Q: The target is small ribosomal subunit protein eS6: MFKVVIGDPKTGKSYQVELKEPSSRALLGKRIGDSFDGGLVGLPGYELQITGGTDKDGFPMRPDLPGPGHHRALLSGGPGYHPRKKGERRRKRVHGNVVAEDIRQINAKIVKYGEKPVEELLKPPEEKKQPQA

The starting minibinder is: GDYEGSPEFEAKMEKFRQRMLQKNKDYIRELFEAGEREAAYLALKNFLMSSTFTKAQKQDALDHYLEAAAQ

Co-folded model of the target and the binder:
Amino acid sequence: MFKVVIGDPKTGKSYQVELKEPSSRALLGKRIGDSFDGGLVGLPGYELQITGGTDKDGFPMRPDLPGPGHHRALLSGGPGYHPRKKGERRRKRVHGNVVAEDIRQINAKIVKYGEKPVEELLKPPEEKKQPQA
Amino acid sequence: GDYEGSPEFEAKMEKFRQRMLQKNKDYIRELFEAGEREAAYLALKNFLMSSTFTKAQKQDALDHYLEAAAQ
Repeated sequence: MFKVVIGDPKTGKSYQVELKEPSSRALLGKRIGDSFDGGLVGLPGYELQITGGTDKDGFPMRPDLPGPGHHRALLSGGPGYHPRKKGERRRKRVHGNVVAEDIRQINAKIVKYGEKPVEELLKPPEEKKQPQA
Repeated sequence: GDYEGSPEFEAKMEKFRQRMLQKNKDYIRELFEAGEREAAYLALKNFLMSSTFTKAQKQDALDHYLEAAAQ
């Protein structure tokens, strides 16, 4: 199961969708920068691009780190690290750029829009009860 | 700058690709077996959009599953 955080660049809003087994398997093996069809997350007609994520241990995915899994990587900058000297680097625990079973959260952005607004598609269904004979 | 892996790194990456490939293929097969053909084609489309798998692996999946769709 992945938590998918969907960013809408046009509005600046974010949405959360749970992608459960077995449909979550469709994202296994994708990298940061890969796109997927929004039908997987209830956004038919949309296309989303993976921008990052967080593994189950809380380590962020980095686009420049090949492969799955977390490991210590030598960083020159980015979230959570600002060098004290020009060119200073530090080893930090981060996750590689590939979505694997150890990922908890996937961050994605909309890159192609469908016909219906995101708010309509991801809104909980209103009353749908109709008595059946 | 291409990254050039040692033979050991390339073997580990191929083993990982095979594991992810198998999980994707199992999911697609399960959808076809359940009669969920539109969901199966969506899953196949998303598999083909991945940059992790080789062209040969993608072609093999296409050959395997498009046969069921071709009429």

A: Every structure and binding outcome here comes from computation, and none has been measured.

Q: Would ordering L42W give me a better binder than the starting design?

A: No, a worse one is predicted. L42, in the binder's second helix, rests against the target's D37, G39 and L40. With tryptophan, the complex cannot be modelled reliably, perhaps because the large ring does not fit there.

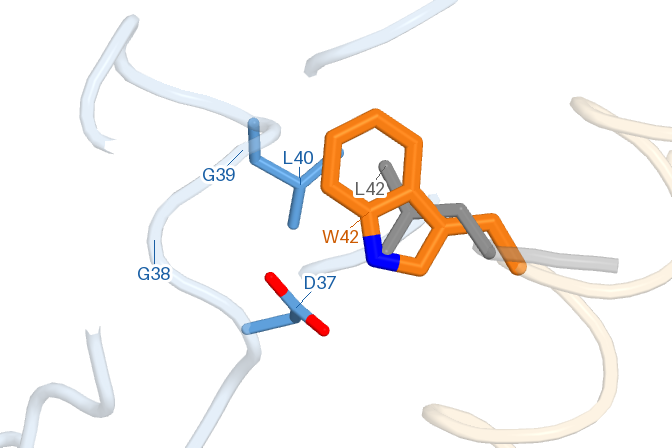
L42W beside the target's D37, G38, G39 and L40, with the old side chain gray, the new one orange and target residues blue. Each close-up shows one of several predicted models, with close polar atoms joined by dashes; the text counts only contacts that most of the models share.

Q: Good or bad for binding: R19K/M49N?

A: Bad, by prediction. R19, in the binder's first helix, forms a salt bridge with the target's E101, while M49, in the second, lies against the target's S35, F36 and E47. Lysine keeps the charge with less reach, and asparagine is shorter and more polar than methionine. The mutant's placement is uncertain, and either substitution could be responsible.

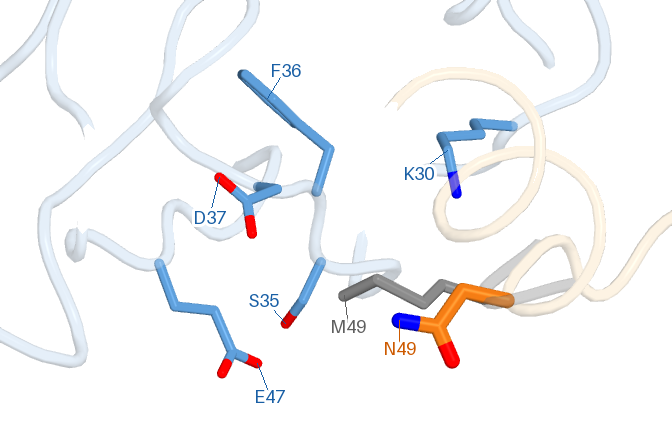
M49N with the target's K30, S35, F36, D37 and E47.

Q: If the binder carried Y3F, would its binding get stronger?

A: No, predicted binding stays about the same. Y3, in the binder's opening loop, touches the target's P66. Phenylalanine makes no lasting contact, which suggests this one is dispensable.

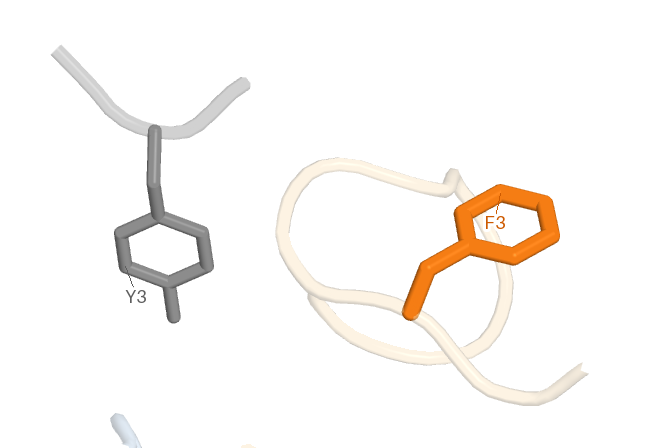
Y3F, with the old binder laid onto the new pose and no target residue close enough to draw.

Q: Would E30D be considered an affinity-maturing change?

A: No, computed affinity stays about flat. The shorter aspartate loses the salt bridge from the binder's first helix to the target's R25, so that pairing seems to contribute little.

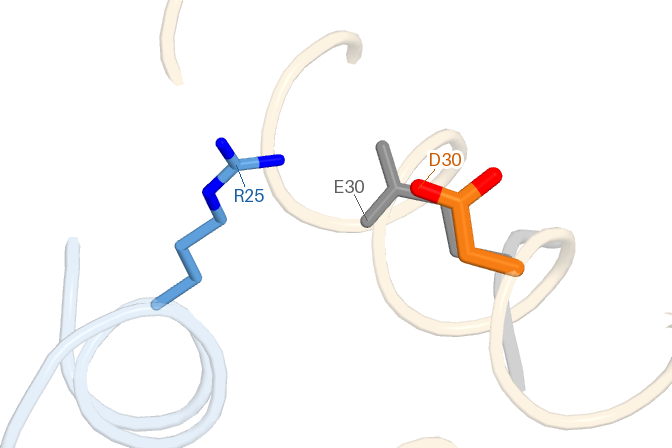
E30D and the target's R25.

Q: Would D26I strengthen the binder's grip?

A: No, modelled binding stays roughly where it was. D26, in the binder's first helix, has no consistent contact, and isoleucine only grazes the target's R25, probably burying too little surface to help.

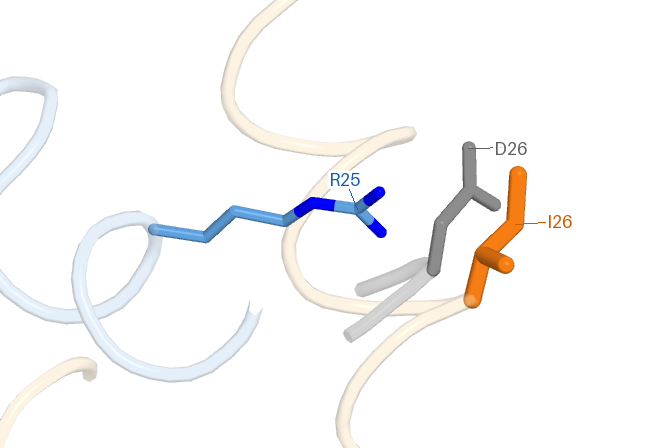
D26I and the target's R25.

Q: How is binding affected by L42K?

A: Negatively, the predictions say. Lysine might seem a partner for the target's D37, but no dependable arrangement emerges. With tryptophan also faring worse, the patch by the target's G39 and L40 appears to prefer a nonpolar side chain of moderate size.

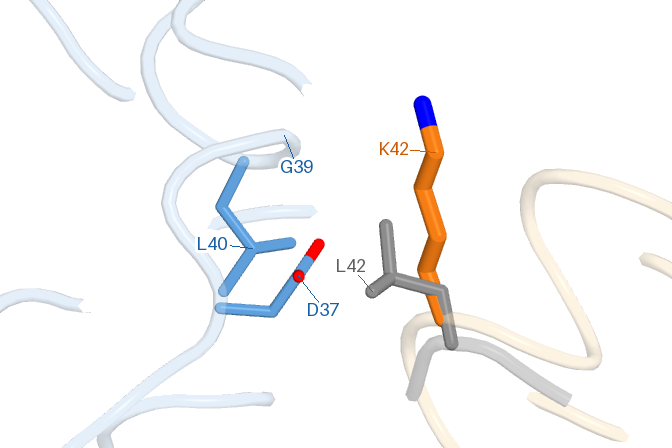
L42K with the target's D37, G39 and L40.

Q: Would ordering Y3W give me a better binder?

A: No, an equivalent one is expected. Tryptophan keeps the contact with the target's P66 and adds L65 and H71. Neither losing nor extending this loop's contacts matters much, so the starting design remains the best so far.

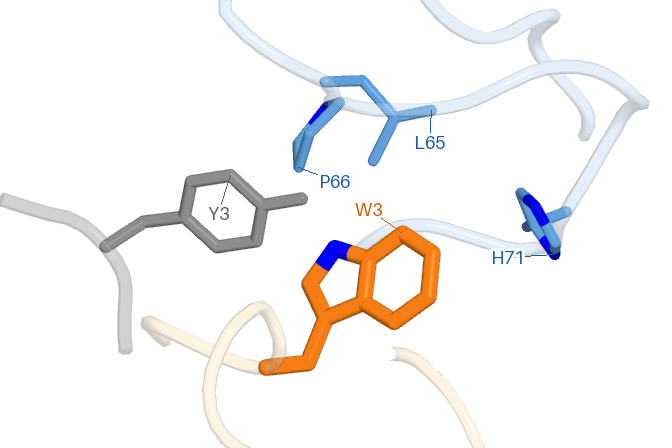
Y3W with the target's L65, P66 and H71, the old binder laid onto the new pose.

Q: Good or bad for binding: N24F?

A: Good, with a large predicted gain. N24, in the binder's first helix, hydrogen-bonds to the backbone of the target's L28. Phenylalanine gives that up and has no stable target contact of its own.

Elsewhere, the binder's F9, F16 and M20 gain contacts with the target's G67, G29 and E101, respectively, while the binder's Y3, M13 and M20 lose others. The helix may sit differently, but the contacts do not clearly explain the gain. N24F is carried forward as the best design so far.

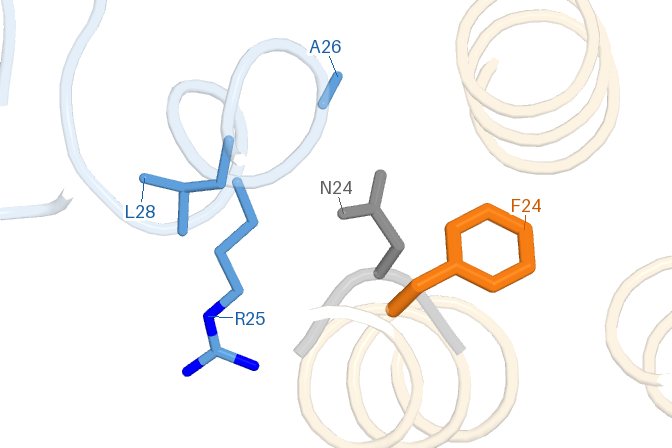
N24F with the target's R25, A26 and L28.

Q: If that design carried D26A/M49H, would its binding get stronger?

A: No, it is predicted to weaken sharply. The binder's A26 just brushes the target's R25, as D26 does. Histidine gives up methionine's contacts with the target's S35, F36 and E47 and only skims K30, which loses its hydrogen bond to the binder's S50. That points toward position 49, though the two substitutions are not separated.

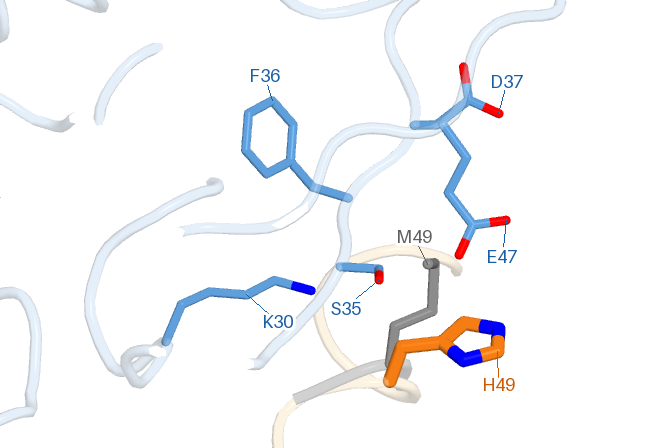
M49H with the target's K30, S35, F36, D37 and E47.

Q: Would N46D/A70Q be considered affinity-maturing?

A: No, it greatly erodes predicted affinity. N46, in the binder's second helix, touches the target's F36, D37 and L40 and makes backbone-mediated hydrogen bonds with K30 and D37. Aspartate keeps only the F36 contact and the bond to D37. The binder's K45 also loses its salt bridge to D37, and L42 loses the target's G39 and L40.

A short acid beside the target's D37, with no K30 pairing to offset it, could be the trouble. Position 70, in the binder's third helix, stays clear of the target, but its effect cannot be excluded.

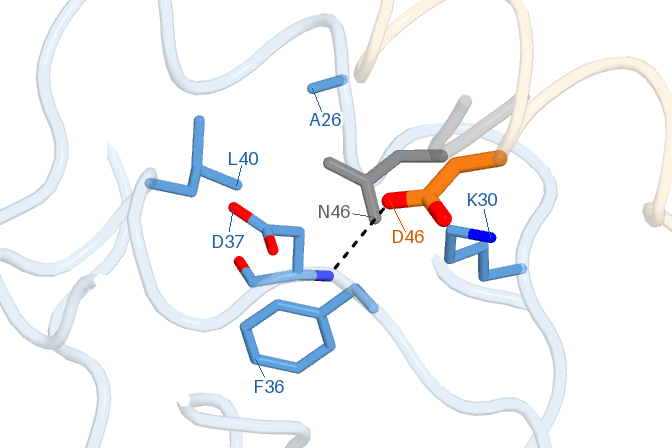
N46D with the target's A26, K30, F36, D37 and L40.

Q: Would N46E strengthen the grip?

A: No, it weakens the modelled grip. The longer glutamate forms a salt bridge with the target's K30 and keeps both backbone-mediated bonds. However, the binder's M49 loses the target's S35 and F36, and the binder's S50 moves its hydrogen bond from K30 to the backbone of G29. Those changes may outweigh the new charge pair.

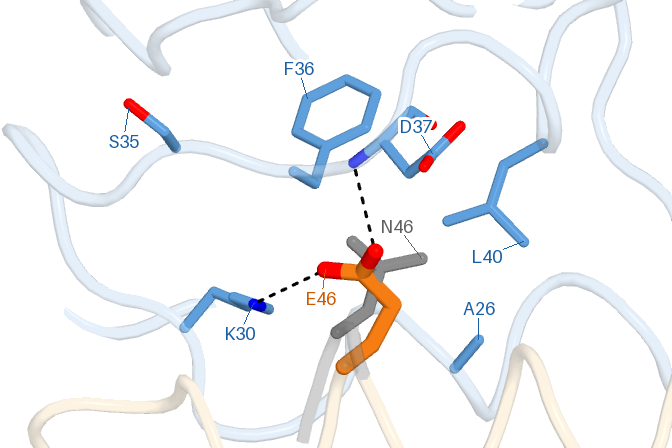
N46E with the target's A26, K30, S35, F36, D37 and L40.

Q: How is binding affected by K23L/A61L?

A: Positively, according to the predictions. In the binder's first helix, K23 has a salt bridge to the target's E101; leucine instead nestles against the target's R25 and L28. The binder's neighboring F24 now meets the target's A26 and L28, suggesting a shared nonpolar patch.

L61, in the binder's third helix, makes no regular target contact but might affect the fold, so neither substitution gets sole credit. Both join N24F in the best design so far.

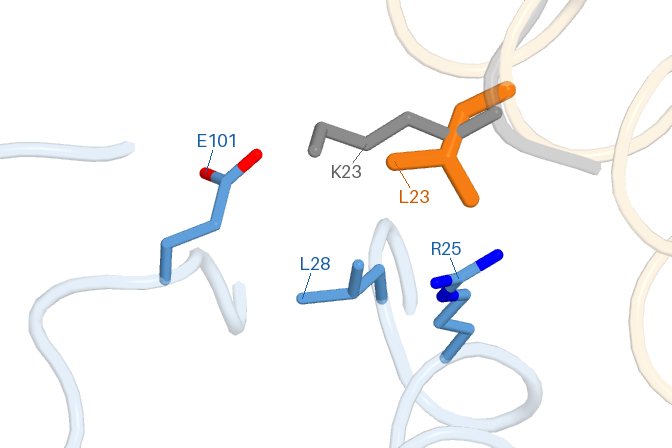
K23L with the target's R25, L28 and E101.

Q: Would ordering N46E on this new background give me a better binder?

A: Yes, a better one is predicted. Glutamate again pairs with the target's K30 and keeps the backbone-mediated bonds. It also adds the target's A26 and L40 to asparagine's contacts, despite lying near the like-charged D37, while the binder's L42 and M49 lose some contacts.

The same substitution hurt before K23L/A61L. One possible reason for the reversal is that the binder's S50 has already lost its bond to the target's K30, leaving less to disrupt. N46E is carried forward.

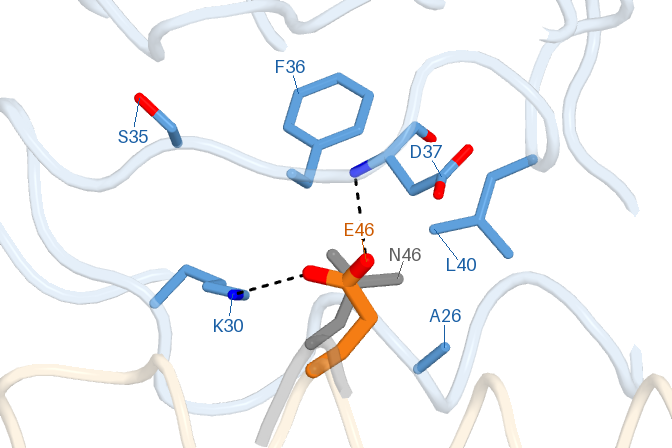
N46E with the target's A26, K30, S35, F36, D37 and L40.

Q: Good or bad for binding: F16L/R19K?

A: Bad, with a large predicted loss. F16, in the binder's first helix, sits among the target's G29, P68, V98 and A100, and R19 pairs with the target's E101. The mutant has no trustworthy placement. Leucine may underfill the nonpolar site, and R19K has now appeared in two worse mutants, but neither substitution is tested alone.

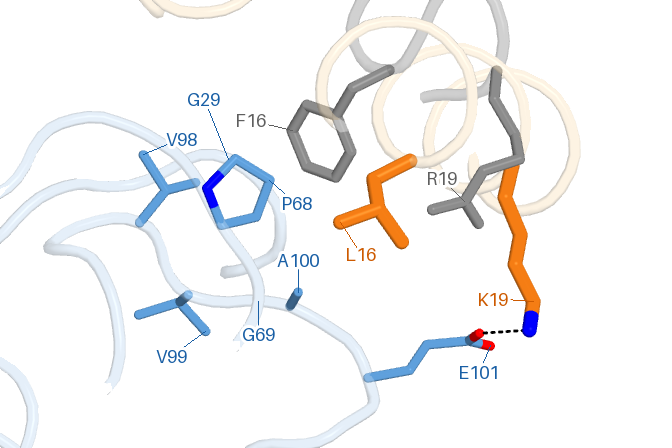
F16L/R19K with the target's G29, P68, G69, V98, V99, A100 and E101.

Q: If the binder carried F24L, would its binding get stronger?

A: No, it is expected to weaken instead. Leucine touches the target's R25 in place of A26 and L28. The binder's L23 also loses the target's L28, and the binder's Y27 and E30 lose their bonds to the target's P22 and R25. The larger ring probably helps seat this stretch of helix.

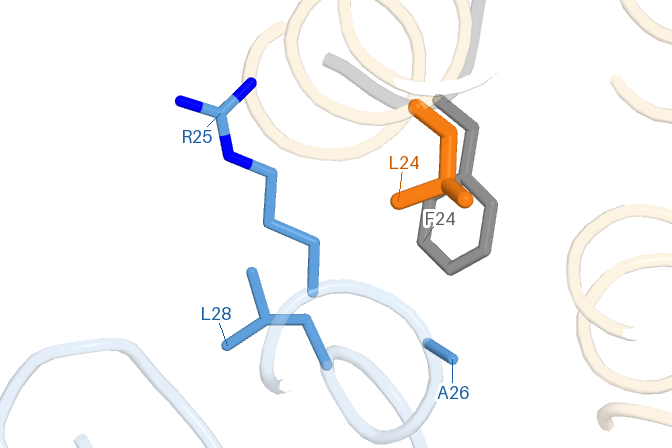
F24L with the target's R25, A26 and L28.

Q: Would M49L be considered an affinity-maturing change?

A: No, predicted affinity is about level. By now the binder's M49 only brushes the target's K30 and S35, and leucine only K30, so little seems to be at stake. The substitution is not kept.

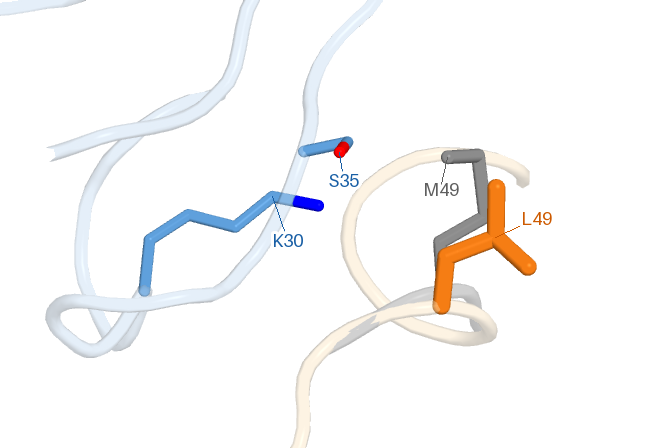
M49L with the target's K30 and S35.

Q: Which design is best overall?

A: The one carrying K23L/N24F/N46E/A61L. It is predicted to bind far better than the start, with a confidently modelled interface.

Its sequence is: GDYEGSPEFEAKMEKFRQRMLQLFKDYIRELFEAGEREAAYLALKEFLMSSTFTKAQKQDLLDHYLEAAAQ

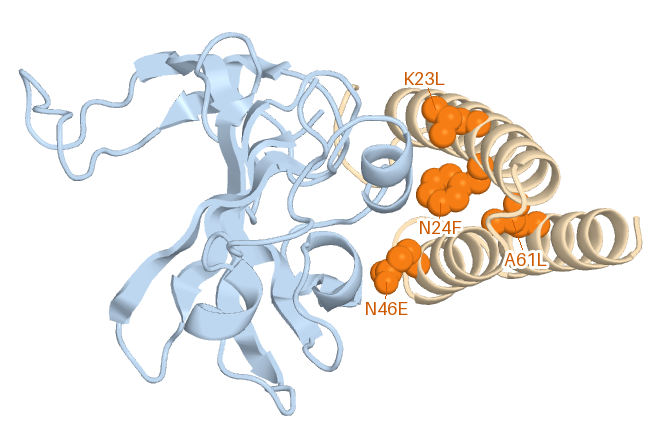
The final complex, with the target pale blue, the binder pale orange and side chains that differ from the start as orange spheres.

Q: What does this target want from a binder?

A: The predictions favor nonpolar coverage of the target's R25, A26 and L28, with an aromatic ring at binder position 24 and, less certainly, leucine at 23. They also favor keeping the binder's F16 against the target's P68, V98 and A100, together with R19 opposite the target's E101.

On the binder's second helix, they favor a medium-sized nonpolar residue at 42, by the target's L40. Glutamate at 46, reaching the target's K30, is favored only with K23L/A61L in place. The binder's K45 pairs with the target's D37, and its loop at 50 to 52 hydrogen-bonds to the target's G29, R31 and D34, though none of these binder positions is varied.

The predictions argue against tryptophan or lysine at binder position 42 and leucine at 24. Aspartate at 46, asparagine or histidine at 49, leucine at 16 and lysine at 19 are suspect, but appear only in paired substitutions. The single substitutions tried at binder positions 3, 26 and 30 make little predicted difference.